Researcher: The target is a DUF3347 domain-containing protein from Aquimarina, possibly just one domain of it: MALAGVSCNKDKKPESVTIDDHENEIADYNKTDSRSEVKFSDAKIQEIYSLYLSVKAALVNSESSIVQEETKKLEAVIEDSEENDQLKAVSKLISLTKDIKKQRDFFVTLTSEVEKLVSKAEITSGEVYKQFCPMAFDGEGGYWLSDSKEVRNPYYGKKMLVCGNVEKTFK

The starting design is a 64-residue minibinder: MSKKKRKRMKKQVKLALIILQGRESKKTDEFADVVMDYAEKNGFDDLEELMKSVGLEKFWKRLQ

The predicted pose of the binder on its target:
Amino acid sequence: MALAGVSCNKDKKPESVTIDDHENEIADYNKTDSRSEVKFSDAKIQEIYSLYLSVKAALVNSESSIVQEETKKLEAVIEDSEENDQLKAVSKLISLTKDIKKQRDFFVTLTSEVEKLVSKAEITSGEVYKQFCPMAFDGEGGYWLSDSKEVRNPYYGKKMLVCGNVEKTFK
Amino acid sequence: MSKKKRKRMKKQVKLALIILQGRESKKTDEFADVVMDYAEKNGFDDLEELMKSVGLEKFWKRLQ
């Protein structure tokens, strides 16, 4: 059994990450110093991926109303086909609730379905990172996709923002 | 809708959700309540119409 080097300690905070005197400002917890600008040859996959990332960003920021708005957009752009049944359905279901915990539970399924598309897609430039937090969901763990190697955890948001590691890179 | 009918419909919604997720999670029952609340708010009294409205019809039909 391989022991993954996962950073999930709540006490582990990068020394350079400080909450300065502007704690009253609205923070974007999904902000990173670098992002991979990924390009897919398939424009529909590109659109789905972009909306997936906006859903993930809203979850990182614990903004359940924005999660609803973005998953509604995502559902609308997914073509009604047998291949897309699960992806389209989970997008619709997430849009039905303002409960962040239920949204995060079904985001596990949304991630799995988007990963299926990304894994078969032709990536013409950039990279997609599959990340994992082993503490999510009472220790079951949770995956997500990201355009940055920097971890911004959508299952915990600011409570354990950097809990996770890159497990796989699609390129 | 009646309590008896809600319970019957919720059972089917829950089964469809399990098929969609590929597992039953600790939140599946609570999410079935989200769907049933949506049904009551929007006046759905027919299971098939509800399943179509929330995108669960294809998963529910796998149980038929």
């Amino acid at each position: 059994m391989a022991l993954a080097g996962v950073s999930c300690n709540k006490d582990k905070k990068p020394e350079s990450v400080t909450i300065d005197d502007h704690e009253n400002e609205i923070a974007d917890y999904n902000k990173t110093d670098s992002r991979s600008e990924v390009k897919f040859s398939d424009a529909k996959i590109q659109e789905i991926y972009s909306l997936y990332l906006s859903v993930k960003a809203a979850l990182v920021n614990s903004e359940s109303s924005i999660v609803q708005e973005e998953t509604k957009k995502l559902e609308a752009v997914i073509e009604d086909s047998e291949e897309n049944d699960q992806l389209k359905a989970v997008s619709k279901l997430i849009s039905l609730t303002k409960d962040i915990k239920k949204q995060r539970d079904f985001f596990v399924t949304l991630t799995s379905e988007v990963e299926k598309l990304v894994s078969k897609a032709e990536i013409t430039s950039g990279e997609v990172y599959k990340q994992f937090c082993p503490m999510a969901f009472d220790g079951e763990g949770g995956y997500w996709l990201s355009d940055s190697k920097e971890v911004r955890n959508p299952y915990y948001g600011k409570k354990m923002l950097v809990c996770g590691n890159v497990e796989k890179t699609f390129k | 809708m009646s309590k008896k009918k809600r319970k019957r419909m919720k059972k089917q919604v829950k089964l469809a959700l399990i098929i969609l997720q590929g597992r039953e999670s600790k939140k599946t029952d609570e999410f079935a309540d989200v769907v049933m609340d949506y049904a009551e708010k929007n006046g759905f009294d027919d299971l098939e119409e509800l399943m179509k409205s929330v995108g669960l019809e294809k998963f529910w039909k796998r149980l038929q």

How does it sit?

Modeller: Every structure and binding verdict here is a prediction from a modelled interface, not a measurement. The binder lies across a mostly helical surface. Its L17, L20, Q21 and F31 cover the target's A89, L93 and F106, while V34 and Y38 meet L96. Around them, binder K26, E30 and K58 form salt bridges with target D138, K102 and D80/D85, respectively. This design is our first reference.

Researcher: What happens with L20Y and V34P?

Modeller: The pair scores far below the reference. L20 lay against the target's Q86 and A89, and V34 against L96, T97 and K102, but the variant cannot be placed confidently. Proline may disrupt helix 2, or tyrosine may be too bulky.

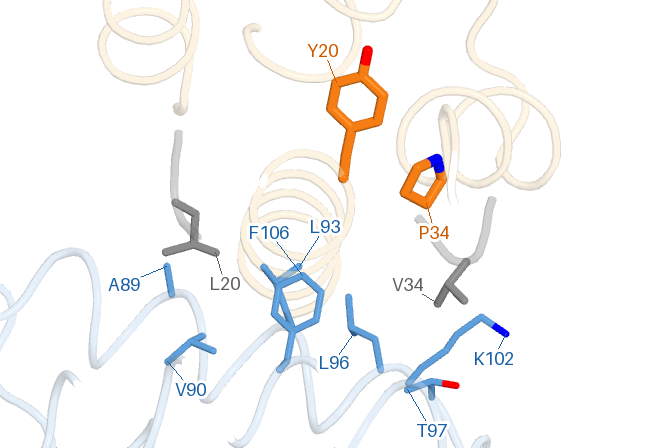
L20Y and V34P overlaid on the earlier pose near target A89, L93, L96 and K102, with old side chains gray, new ones orange and target residues blue. These views use one predicted model apiece and draw its polar contacts as dashes; the discussion ignores those that don't recur across predictions.

Researcher: And L17F with F31V?

Modeller: That is predicted to be very damaging. Both original side chains touch the target's L93, and F31 also reaches K102 and F106. No reliable pose emerges, so relocating the aromatic ring apparently fails to preserve this hydrophobic cluster.

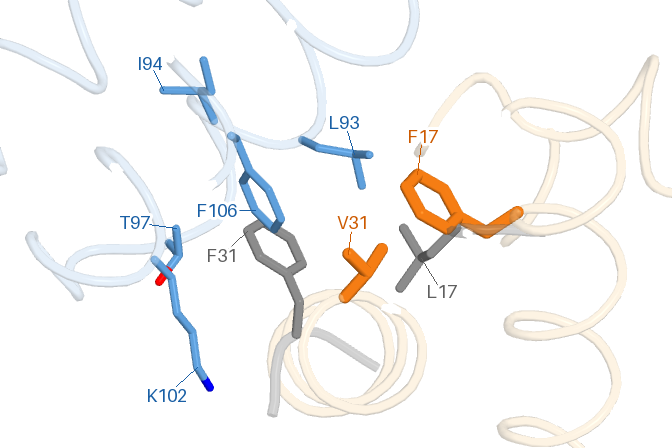
L17F and F31V beside target L93, K102 and F106.

Researcher: What about Q21M, in helix 1?

Modeller: It gives a much poorer predicted binder. Q21 rests on the target's F106. Methionine could plausibly suit that ring, yet the placement becomes uncertain, and the contacts don't explain why.

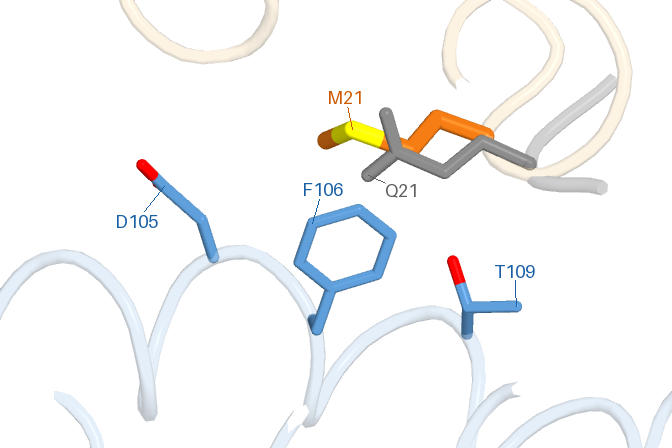
Q21M beside target D105, F106 and T109.

Researcher: How does K27L fare, in helix 2?

Modeller: It scores far above the reference and replaces it. Lysine touched only the target's D105, whereas leucine also nestles against K101 and K102. Lysines have long hydrocarbon stems, which probably offer leucine a nonpolar seat. The gain comes despite binder V54 and L56 losing their close contacts with L96 and L93.

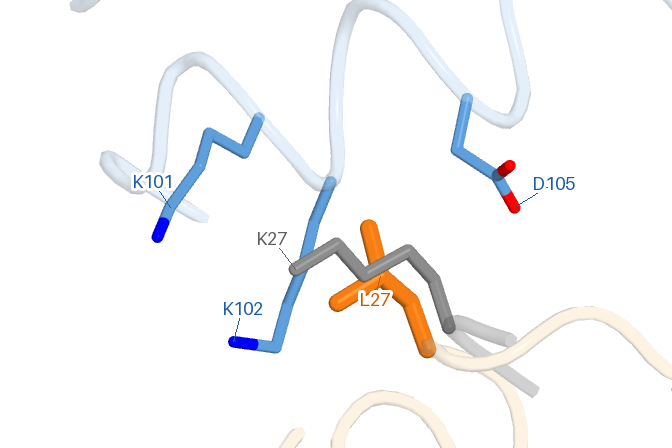
K27L beside target K101, K102 and D105.

Researcher: Suppose we add F31M and V54M.

Modeller: The result is a poorer predicted binder. F31 spanned the target's L93, T97, K102 and F106, while V54 only grazed the surface around L96. The binder adopts another pose, where neither methionine keeps a lasting contact. Either mutation could be responsible.

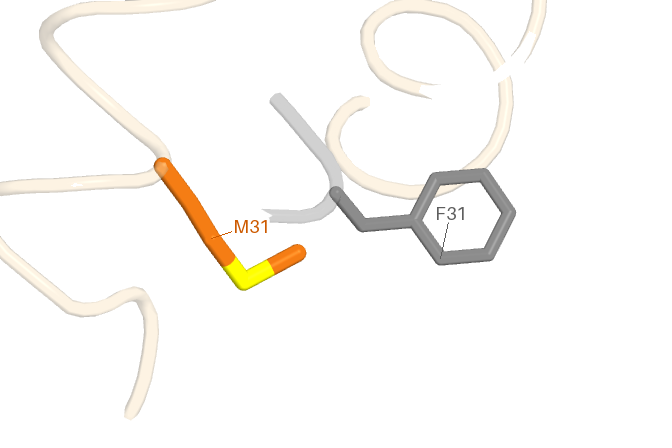
F31M, with the old binder overlaid on the new pose and no target residue near enough to draw.

Researcher: What does E24P do?

Modeller: It is predicted to be tolerated, scoring about level with the reference, and is not kept. Neither side chain engages the target from this loop position. Nearby, binder Q21 gains a backbone hydrogen bond to T109 and R23 meets V108, with no clear benefit.

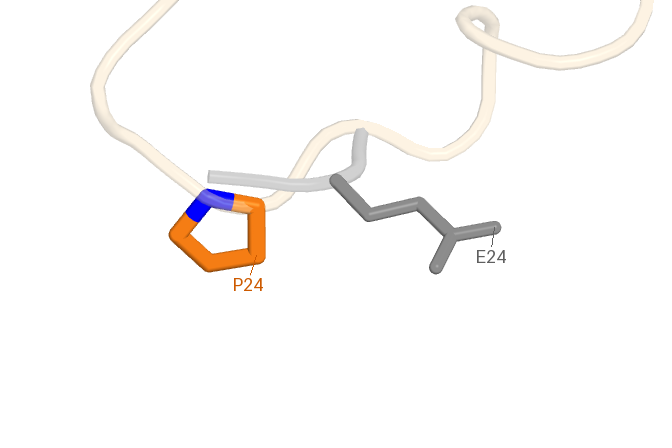
E24P, with no target residue near enough to draw.

Researcher: And L27A with D45I?

Modeller: That scores below the reference. Alanine retains the target's D105 but loses K101 and K102, and binder Q21, R23 and S25 lose their polar links to D105. Position 45 stays off the interface, so the shortened side chain at 27 is the likelier cause.

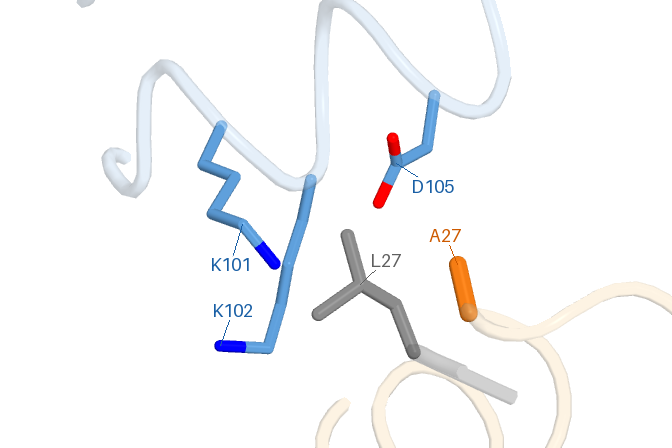
L27A beside target K101, K102 and D105.

Researcher: What if Q21M comes with L27D?

Modeller: The combination is predicted to be severely damaging, and no dependable pose remains. Methionine cannot reproduce Q21's hydrogen bond to the target's D105. Aspartate removes leucine's nonpolar surface and would bring a negative charge near that same acid. Their effects can't be separated here.

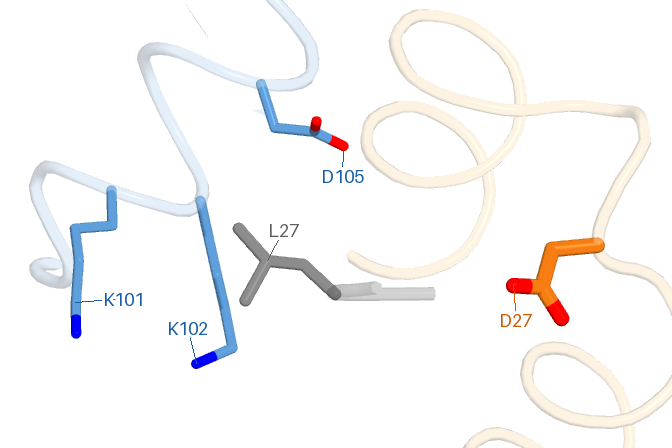
L27D overlaid on the earlier pose near target K101, K102 and D105.

Researcher: How about L20Q alone?

Modeller: It makes a poorer predicted binder. Leucine touched the target's Q86, A89 and F106. Glutamine makes a backbone hydrogen bond with Q86 and meets L93, but gives up A89 and F106, while binder K58 loses its salt bridge to D85. This patch seems to prefer a nonpolar partner.

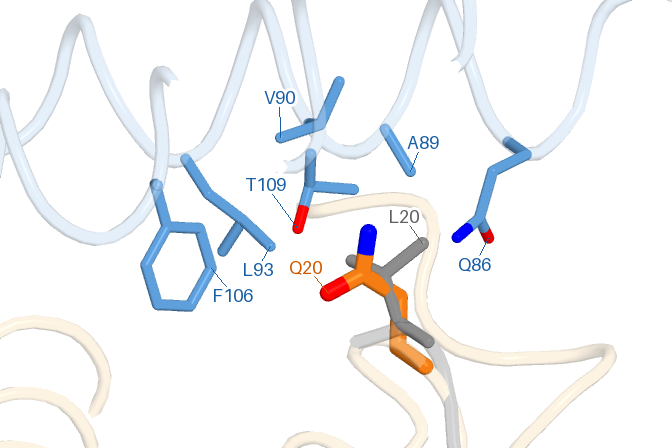
L20Q beside target Q86, A89, L93 and F106.

Researcher: What comes of R23N and S25H in the loop?

Modeller: Together they score far below the reference. R23 formed a salt bridge with the target's D105, and S25 a hydrogen bond. Asparagine lacks arginine's charge and reach, and histidine is bulkier than serine, which may explain why no convincing pose survives.

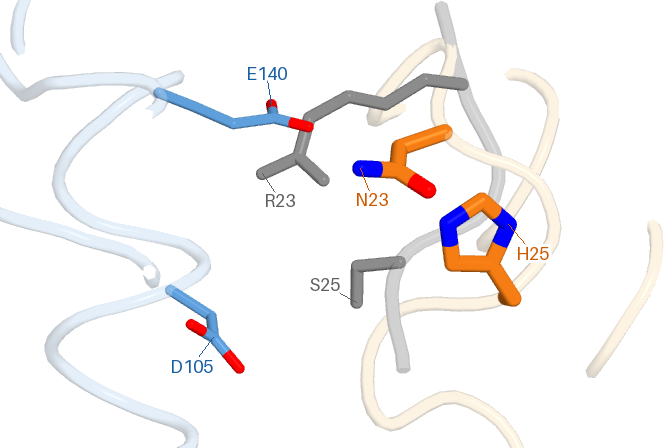
R23N and S25H beside target D105 and E140.

Researcher: And E30D?

Modeller: It is predicted to be damaging. Glutamate forms a salt bridge with the target's K102, despite lying near acidic D99. Aspartate has the same charge but only brushes K102, probably because it is a carbon shorter.

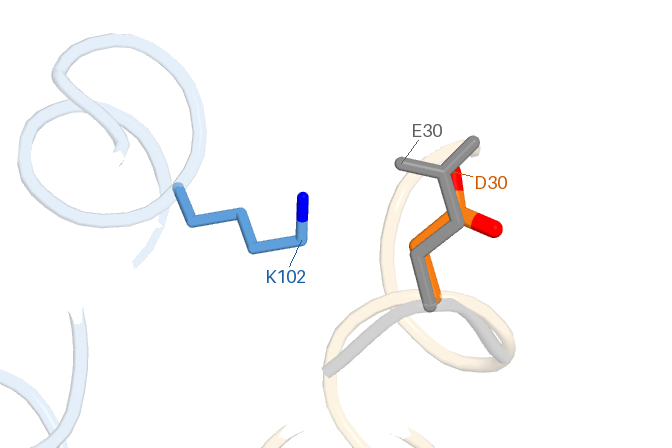
E30D beside target K102.

Researcher: What about Q21M with R62K?

Modeller: This pair scores above the reference and takes its place. M21 stays on the target's F106 without the hydrogen bond to D105. Binder L20 gains V90 and L27 gains F106, although R23, S25 and K26 lose their polar links. Position 62 has no stable contact either way. Q21M fared badly in both earlier trials, so its effect seems to depend on the surrounding sequence, and neither mutation earns the credit alone.

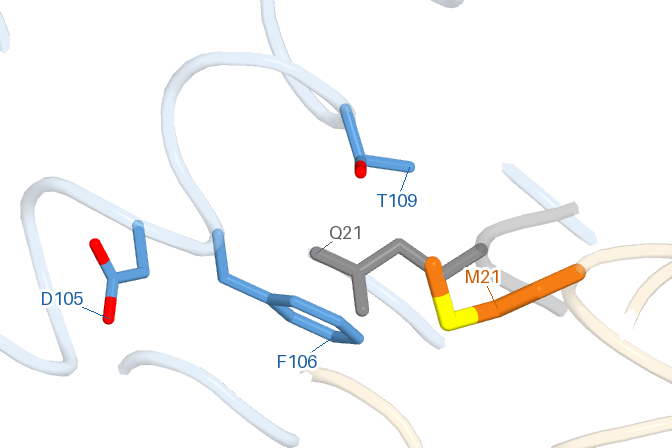
Q21M beside target D105, F106 and T109.

Researcher: How does E30W do?

Modeller: It is a far poorer predicted binder. E30 now lies against the target's K102 and D105. Tryptophan removes the like-charge pairing with D105 but loses K102, and binder L20 and F31 slip off Q86 and T97. As with aspartate, losing the hold on K102 may be what hurts.

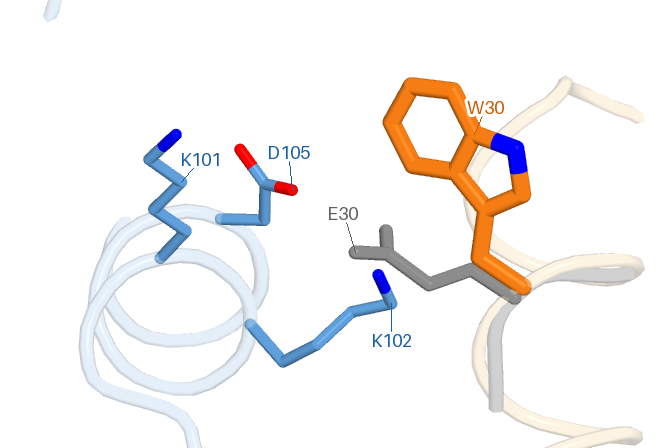
E30W beside target K101, K102 and D105.

Researcher: And K58Y with F59R, in helix 4?

Modeller: They are predicted to be highly damaging. K58 paired with the target's D80 and D85, while F59 covered D85, Q86 and A89. Tyrosine finds no lasting partner, and the pose shifts. Arginine takes over a salt bridge to D85, which apparently cannot make up for the losses.

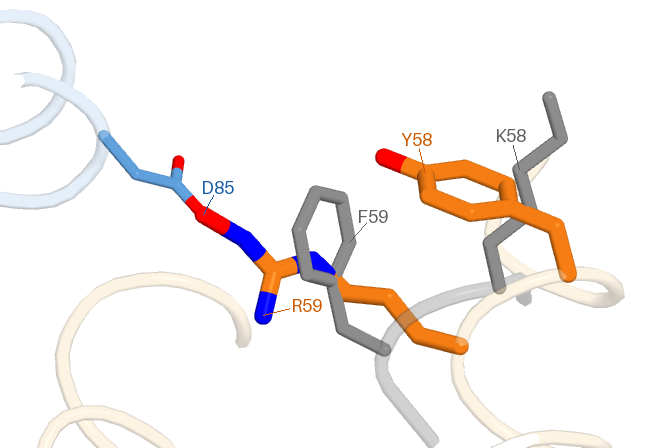
K58Y and F59R near target D85, with the old binder overlaid on the new pose.

Researcher: What if L20Q is paired with L27I?

Modeller: That scores far below the reference. L20 touched the target's Q86, A89 and V90, and L27 touched D105 and F106. The binder shifts, and both replacements merely skim the surface. L20Q was already unfavorable alone, so isoleucine's share is unclear.

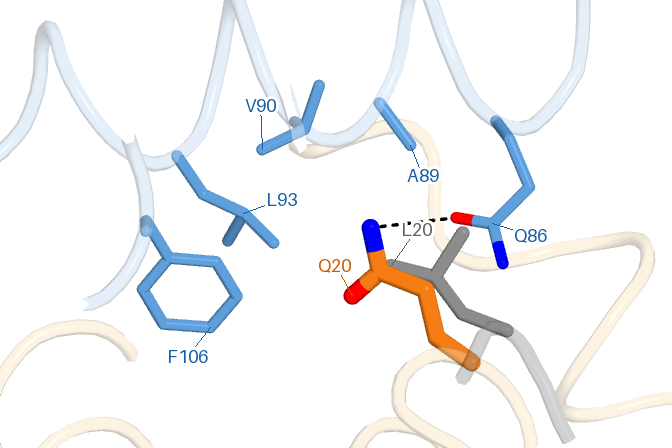
L20Q beside target Q86, A89, V90, L93 and F106.

Researcher: What does G55F do, in the loop before helix 4?

Modeller: It yields a much poorer predicted binder. Glycine was only just within reach of the target's A89 and K92. Phenylalanine reaches L93, and binder R23 and S25 regain D105, but L27 loses F106 and E30 loses K102. The ring may disturb the seating, or the loop may need glycine's flexibility.

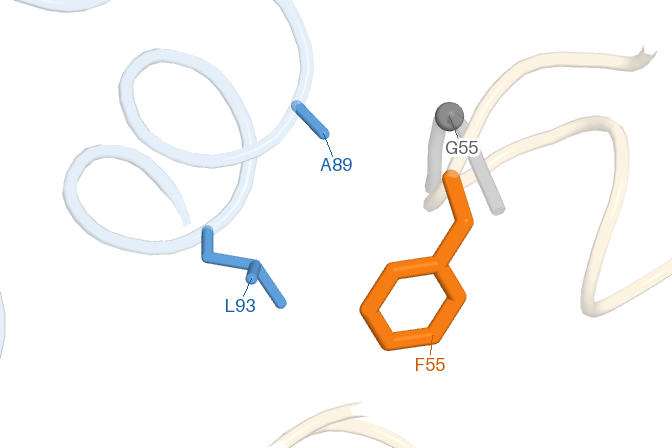
G55F beside target A89 and L93.

Researcher: And F31L with K41E?

Modeller: The pair is predicted to be advantageous and becomes the reference. Leucine keeps the target's K102 and F106, drops L93 and T97, and adds D105. Binder M21 reaches T109 and R23 regains its salt bridge to D105, though L20 loses V90, L27 loses F106 and E30 loses K102. Position 41 stays clear of the target. Leucine may let the neighboring loop settle closer, but the charge reversal could also contribute.

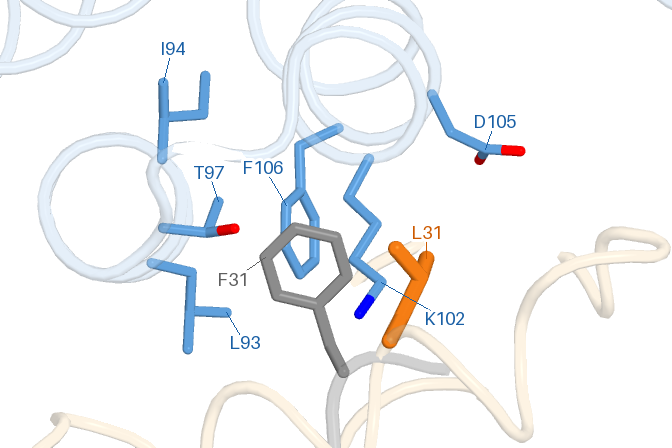
F31L beside target L93, T97, K102, D105 and F106.

Researcher: Which design comes out best overall?

Modeller: The one carrying Q21M, K27L, F31L, K41E and R62K, which scores far above the start and has a confidently predicted interface: MSKKKRKRMKKQVKLALIILMGRESKLTDELADVVMDYAEENGFDDLEELMKSVGLEKFWKKLQ

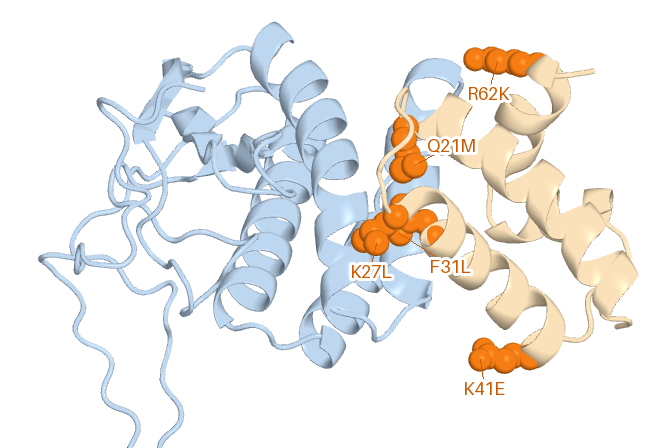
The final complex, with the target pale blue, the binder pale orange and side chains that differ from the start as orange spheres.

Researcher: So what does this target want from a binder?

Modeller: The predictions favor nonpolar side chains in the middle of the interface. The clearest evidence is for leucine at binder position 27, against target K101 and D105, and leucine at 20, against Q86 and A89. M21 and L31 cover F106, though each succeeded only alongside another mutation, and V34 and Y38 cover L96.

Around that core, the modelled interface pairs the target's acids with polar partners: R23 and S25 at D105, K26 at D138, and K58 at D85, with F59 alongside. Glutamate at 30 is preferred to aspartate or tryptophan, even though its K102 contact does not persist.

The predictions argue against glutamine at 20 and a bulky ring at 55. Less certainly, since these came in pairs, they also disfavor a small or acidic residue at 27, proline within helix 2, and replacing R23 and S25 or K58 and F59.